User: One isoleucine on a strand of my target touches all three CDR loops of my nanobody. The target is a DUF3892 domain-containing protein from Clostridiaceae.

Target sequence: MKSLKIEKLIKDGEKNIIGYELNTGSIIDNEQAVYMIKKGELSGVRIVCDEKGKEKIEGRDFNLENLPEVK

Starting nanobody: QVQLVESGGGLVQAGGSLRLSCAASGFTSNNRLVHWYRQAPGKEREWVAAILMGFKGAHYADSVKGRFTISRDNAKNTVYLQMNSLKPEDTAVYYCNVRQFTAGGGDEEYWGQGTQVTVSA

Computed backbone of the complex, before any changes:
């Protein structure tokens, strides 16, 4: 069974991350990514809360922000 | 053939509203990122708003938050920019930009011709 992993970032025009491309080519947004982590469907990432208390995701053993951007 | 056609621009007084449309045809993928940009004379092109097709989230530049709303009509393959509380500084040519994502990660970027928005004091 192949693990789903985030491979690329989707950013808005001010470089905020708004979505992700998975190793399968599928596109998800942050809300779906959080849902998938909670269900154990997305590997290599964890949920953290930002300073405002909103859930976001982080790489467990890597800096997520270093992934290439989908253009 | 992929085509993007903006419409809905015009002349409006400050405080008024306009709704821009970006009608798309010829795309082969449902995975699209749609932006609105604008460019005033003598200025660099400025990002305004984005929507990732298939998802609820809409994203905005700080200068337009609370006044502009991006939305979509999937049946018409059209993205809208509702512009309320318009100010003279919103005067610009507004452009639709679409990035289509395909299997294998190809980057297909398309621009419309632009629609002029003029906001008088």
């Amino acid at each position: 069974m192949k693990s789903l992993k985030i491979e690329k970032l989707i950013k808005d025009g001010e470089k905020n991350i708004i979505g992700y491309e998975l190793n399968t080519g599928s596109i998800i947004d942050n809300e779906q990514a959080v849902y998938m982590i909670k269900k154990g469907e997305l590997s290599g990432v964890r949920i953290v809360c930002d300073e405002k208390g909103k859930e976001k995701i982080e790489g467990r053993d890597f800096n997520l922000e270093n992934l290439p951007e989908v253009k | 053939q992929v085509q993007l056609v903006e419409s809905g621009g015009g002349l409006v007084q400050a405080g008024g509203s306009l709704r821009l449309s970006c009608a798309a045809s010829g795309f082969t993928s449902n995975n699209r990122l749609v932006h609105w940009y604008r460019q005033a004379p003598g200025k660099e092109r400025e990002w305004v708003a984005a929507i990732l097709m298939g998802f609820k989230g809409a994203h905005y530049a700080d200068s337009v938050k609370g006044r502009f709303t991006i939305s979509r009509d999937n049946a018409k393959n059209t993205v809208y920019l509702q512009m309320n509380s318009l100010k003279p500084e919103d005067t610009a040519v507004y452009y639709c930009n679409v990035r289509q994502f395909t299997a294998g990660g190809g980057d297909e970027e398309y621009w419309g011709q632009g629609t002029q928005v003029t906001v008088s004091a």

How do they meet?

Expert: That isoleucine is I27, and binder residues N31, L52, F55 and F101 gather around it. The binder also reaches the target's D12 to E14 loop and its chain end, V70 and K71. All structures and binding effects here come from computation, not measurement. Numbering is sequential along each chain, with no antibody scheme, and each variant is compared with the template, the best design so far.

User: What do H35R and D107E do together?

Expert: Binder H35 in CDR1 rests against target D12, and D107 in CDR3 against target K71. The modelled interaction gets stronger, and this variant becomes the template. R35 hydrogen-bonds to the backbone of target K11 and D12, while E107 forms a salt bridge with target K8 and touches V70, despite the like charge of E21 nearby. Longer reach may help both, but this variant cannot divide the credit.

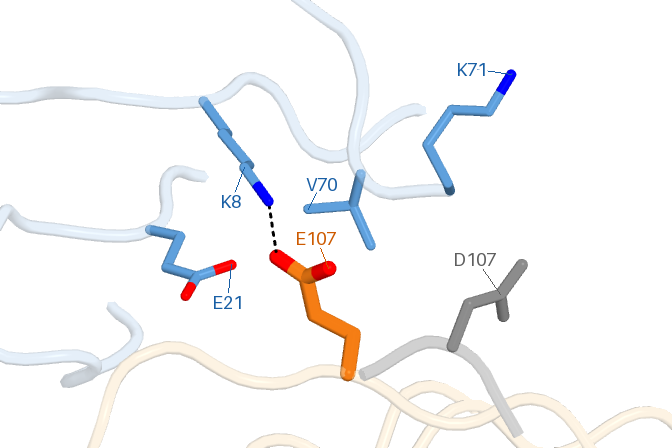
D107E is shown with target K8, E21, V70 and K71, the old side chain in gray, the new in orange and target residues in blue. The close-ups each come from a single predicted structure, whose polar contacts are dashed; the text counts only contacts that most of the models share.

User: What about F55V?

Expert: F55 in CDR2 lies across target I27, I28 and D29. The variant is predicted to bind far more weakly, with no reliable placement on the target. Valine probably covers too little of this strand.

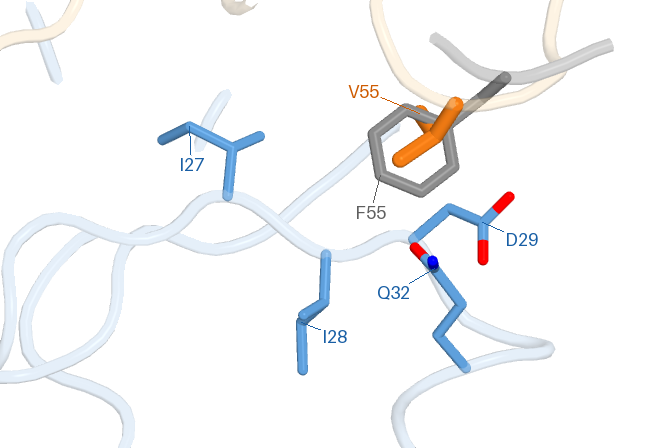
F55V is shown with target I27, I28, D29 and Q32.

User: And L52K?

Expert: L52, also in CDR2, nestles against target I10 and I27. Lysine makes a much poorer predicted binder, without a convincing complex. Burying a charge against these isoleucines is likely costly.

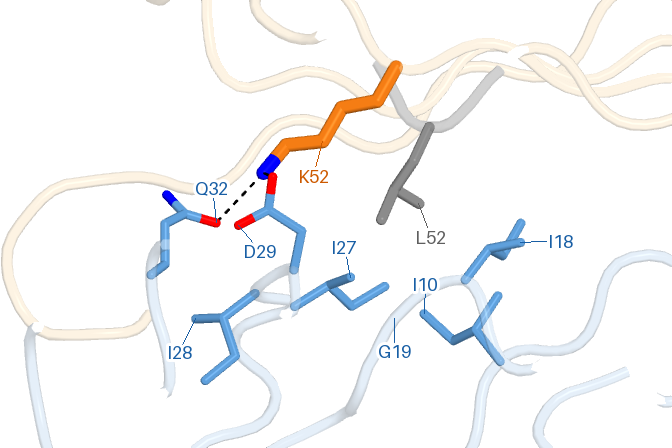
L52K appears among target residues including I10, I18 and I27.

User: What happens with the reversal R35H?

Expert: R35 bonds to the backbone of target K11 and D12. With histidine back and E107 retained, the modelled interaction gets weaker. H35 only grazes target K11 and G13, and target D12 loses its hydrogen bond with binder W47 and its contact with binder A50. This isolates a benefit of arginine, probably from holding that loop.

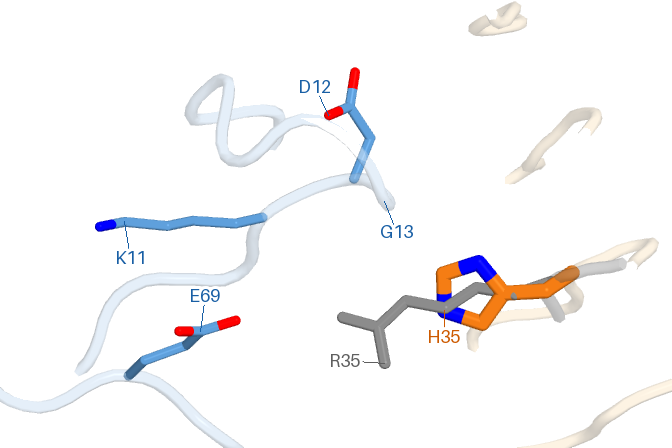
R35H is drawn with target K11, D12, G13 and E69.

User: How about F55H with F101W?

Expert: F55 covers target I27 to D29, while F101 in CDR3 contacts target I10, I27 and V70. The pair is predicted to bind much more weakly, and no dependable arrangement emerges. Histidine's polarity, tryptophan's bulk or both could disturb the packing around I27.

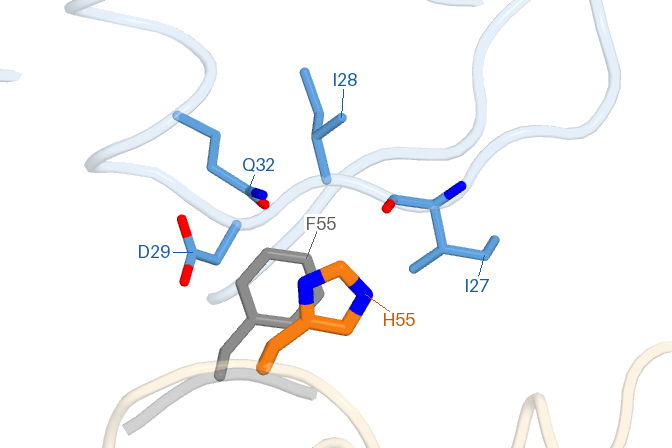
F55H appears beside target I27, I28, D29 and Q32.

User: What does A50P do?

Expert: A50, at the start of CDR2, touches target D12. The modelled interaction gets far weaker, leaving the binder's position uncertain. Proline removes a backbone hydrogen-bond donor and may distort the strand supporting this loop.

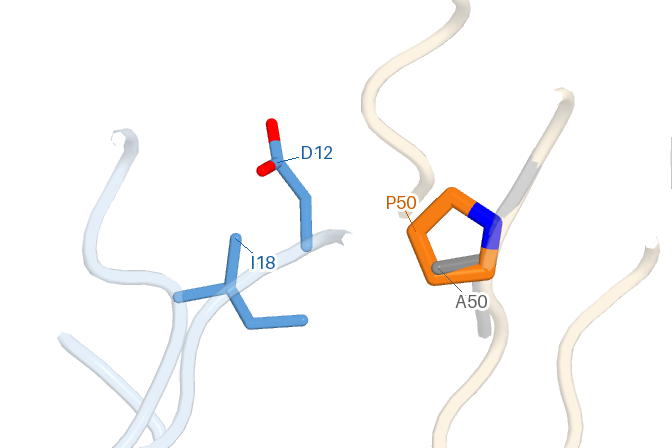
A50P is laid onto the template's pose, with target D12 and I18.

User: And A50G?

Expert: This removes the methyl group that meets target D12, and the result is a poorer predicted binder. G50 makes no lasting contact, binder W47 loses its hydrogen bond to D12, and binder E107 leaves target V70. Alanine seems to fill a small space while keeping the backbone in shape.

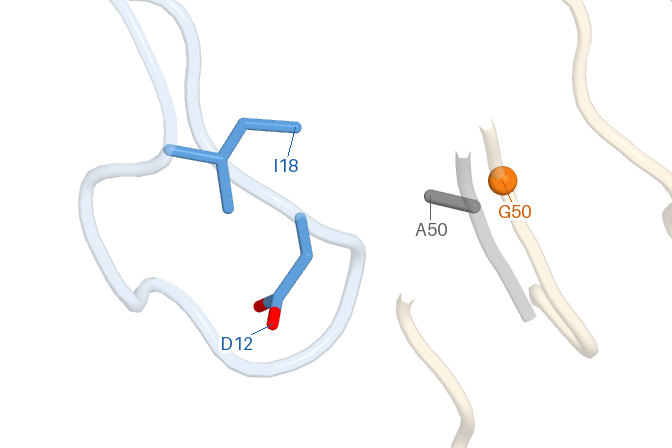
A50G is shown with target D12 and I18.

User: What about H59E?

Expert: H59 in CDR2 leans on target I18. With glutamate, the nanobody is predicted to bind far more weakly and has no well-defined placement. A negative charge plausibly suits neither that isoleucine nor the nearby target D12.

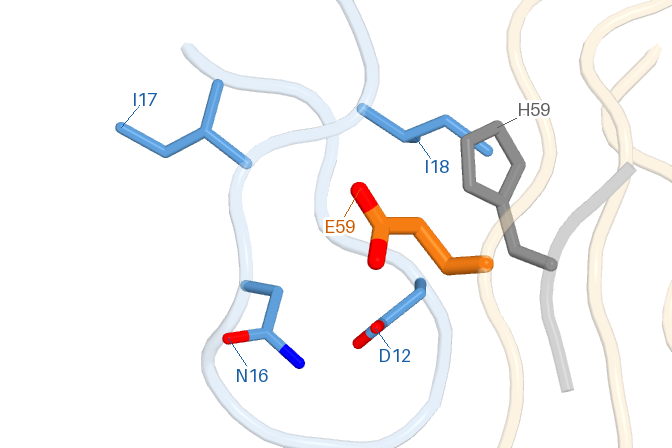
H59E is drawn with target D12, N16, I17 and I18.

User: How do N31W and L52M fare together?

Expert: In this template, N31 in CDR1 just brushes target I27, and L52 contacts target I10 and I27. The variant is a much poorer predicted binder, with no trustworthy complex. Tryptophan may crowd the strand, or methionine may fit less snugly than leucine, but their effects are not separated.

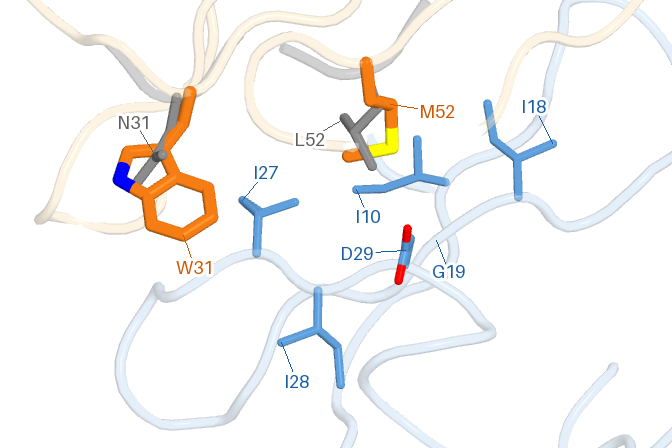
L52M and N31W appear with target residues including I10, I18 and I27.

User: What does A103P change?

Expert: A103 in CDR3 has no consistent contact with the target. Predicted binding is about the same, so the template keeps alanine. Proline also stays clear of the target, though binder L52 gains contact with target D29. The loop apparently tolerates the restriction here.

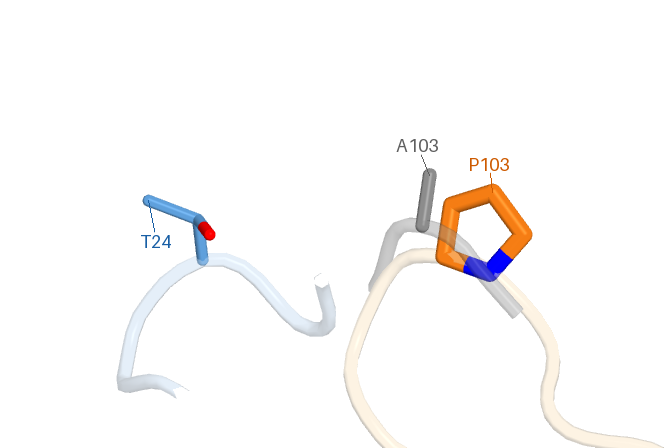
A103P is shown with target T24.

User: And F55T?

Expert: The F55 ring spans target I27, I28 and D29. The modelled interaction gets weaker. Threonine reaches only D29, and a new backbone hydrogen bond from binder G105 to target K8 does not compensate. As with valine, lost coverage is the likely cause, though the contacts do not establish why threonine costs less.

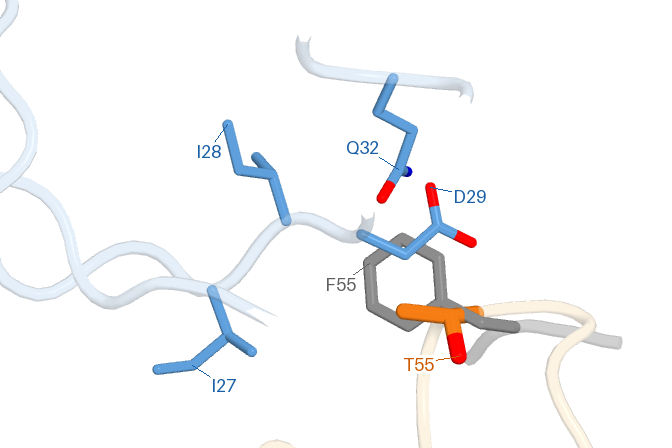
F55T is drawn with target I27, I28, D29 and Q32.

User: What about F101Y?

Expert: F101 sits against target I10, I27 and V70. Adding a hydroxyl gives a far poorer predicted binder. Tyrosine keeps I27 and V70 but loses I10, and binder E107 loses its salt bridge to target K8. Binder R99 trades packing against V70 for a bond to its backbone. The polar tip probably fits this hydrophobic patch badly and shifts CDR3.

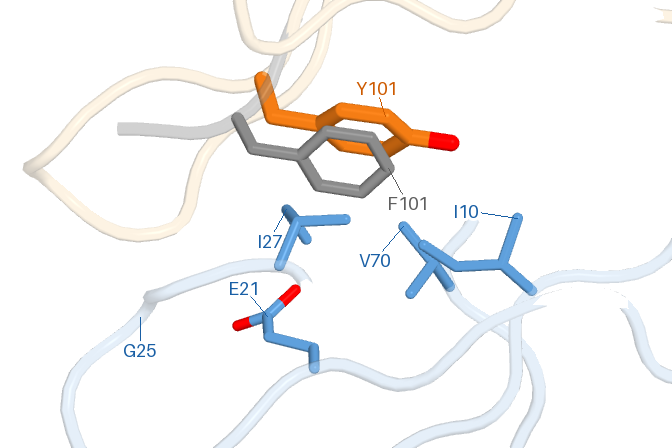
F101Y appears with target I10, E21, G25, I27 and V70.

User: What happens with K56P?

Expert: K56 in CDR2 holds no stable contact with the target. The variant is predicted to bind more tightly and becomes the template, alongside R35 and E107. Proline only skims target D29, but binder L52 now meets D29 too, and binder R35 gains a hydrogen bond to the backbone of target K71. Proline may steady CDR2 in a useful shape.

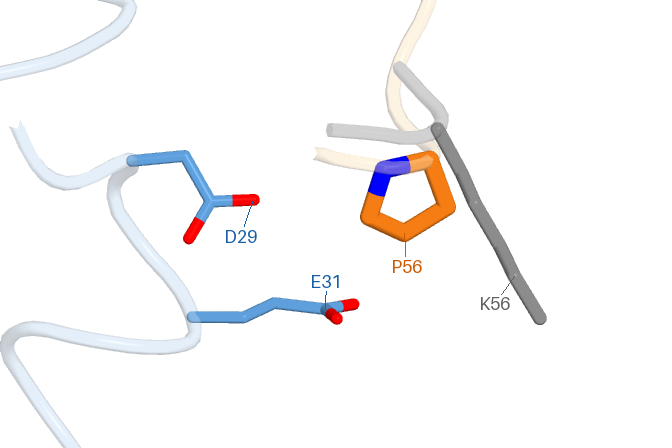
K56P is shown with target D29 and E31.

User: How about N31Y with A50H?

Expert: N31 touches target I27, and A50 touches target D12. The modelled interaction gets much weaker, and no clear binding arrangement remains. Both edits put rings in place of small side chains, so crowding at either site is plausible.

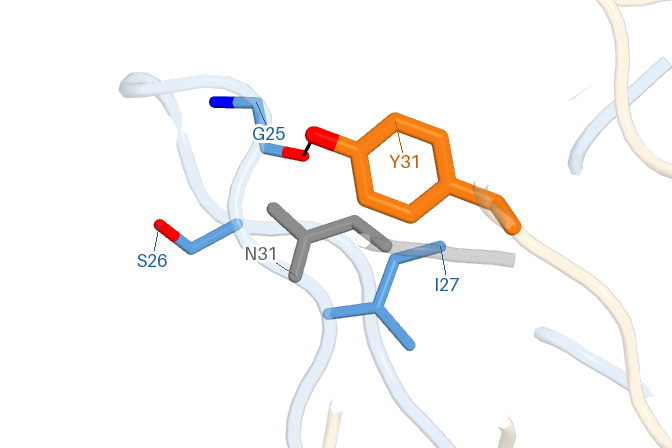
N31Y is drawn with target G25, S26 and I27.

User: And G104Q?

Expert: G104 in CDR3 makes no persistent target contact. The variant is predicted to bind more weakly. Glutamine makes none either, so the contacts do not explain this. The loop may need glycine's backbone freedom.

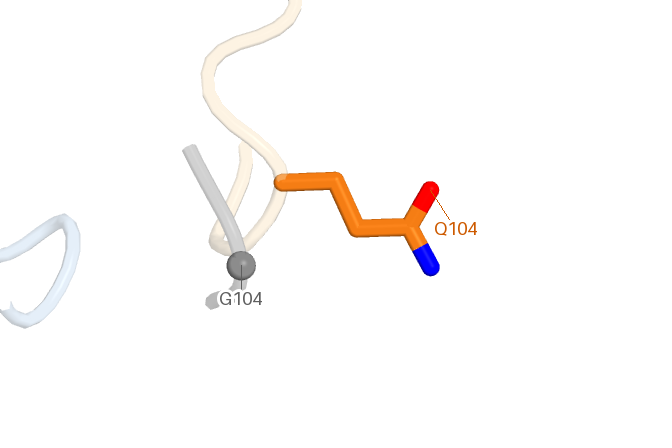
G104Q is shown with no target residue close enough to draw.

User: What do R35H and A103P do together?

Expert: R35 now bonds to the backbone of target K11, D12 and K71, while A103 lightly touches target T24. This is a much poorer predicted binder. H35 merely rests on D12, P103 grazes target G25, and binder L52 loses target D29. The single edits point toward the loss of arginine, but they come from an earlier template, so proline may contribute here.

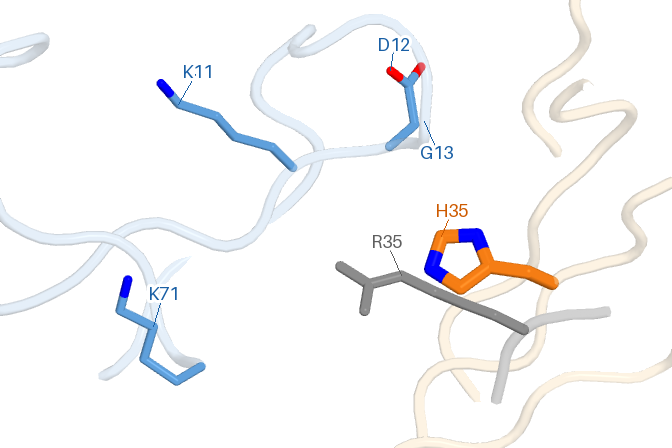
R35H appears with target K11, D12, G13 and K71.

User: What about R35F with P56L?

Expert: R35 has those same backbone bonds, and P56 sits at the edge of target D29. The variant is predicted to bind far more weakly, with no credible placement. Phenylalanine cannot supply arginine's hydrogen bonds and leucine lacks proline's rigidity, so either or both could be responsible.

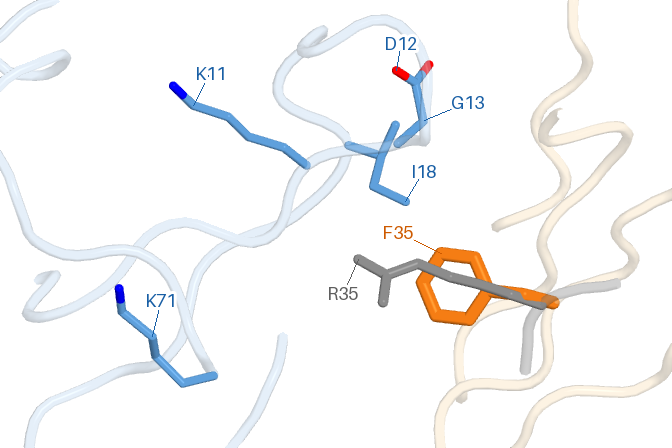
R35F is shown with target K11, D12, G13, I18 and K71.

User: And R99I?

Expert: R99 in CDR3 lies against target V70 and K71 and hydrogen-bonds to the K71 backbone. The modelled interaction gets much stronger, and the edit joins the template. I99 only brushes V70, while binder N31 exchanges its packing against target I27 for hydrogen bonds to the backbone of G25 and I27. Removing a long, positive side chain beside K71 may let the binder settle better, since isoleucine's own contact seems too light to explain the gain.

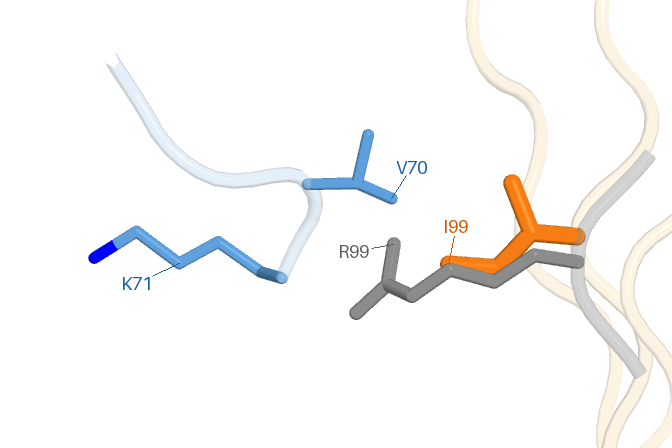
R99I is drawn with target V70 and K71.

User: Which design is best overall?

Expert: The template carrying H35R, K56P, R99I and D107E, which is predicted to bind far more tightly than the start and has a confidently modelled interface.

Its sequence: QVQLVESGGGLVQAGGSLRLSCAASGFTSNNRLVRWYRQAPGKEREWVAAILMGFPGAHYADSVKGRFTISRDNAKNTVYLQMNSLKPEDTAVYYCNVIQFTAGGGEEEYWGQGTQVTVSA

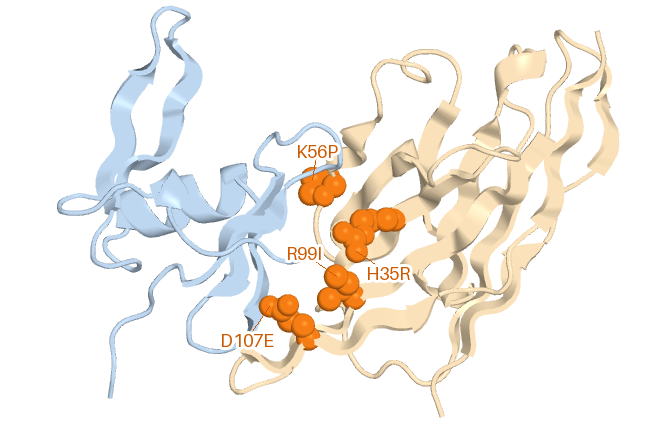
The whole final complex is shown with the target in pale blue, the binder in pale orange and side chains that differ from the start as orange spheres.

User: What does this target want from a binder?

Expert: The predictions favor hydrophobic cover around target I27, supplied by leucine at binder position 52 and phenylalanines at 55 and 101. Nearby, binder L33 meets target I10, H59 meets I18, and framework W47 lies along the D12 to E14 loop.

Around that core, they favor polar side chains that reach the target's backbone: asparagine at 31 for G25 and I27, and arginine at 35, which in the final design bonds to K71. Glutamate at 107 pairs with target K8, although its benefit is never isolated. Binder positions with little direct contact matter too, with alanine preferred at 50, proline at 56, isoleucine over arginine at 99, and glycine at 104.

The predictions argue against lysine at 52, glutamate at 59, a small side chain at 55, a hydroxyl on the ring at 101, histidine at 35, and proline or glycine at 50. Large aromatics at 31 also look unfavorable, but that evidence comes only from paired edits.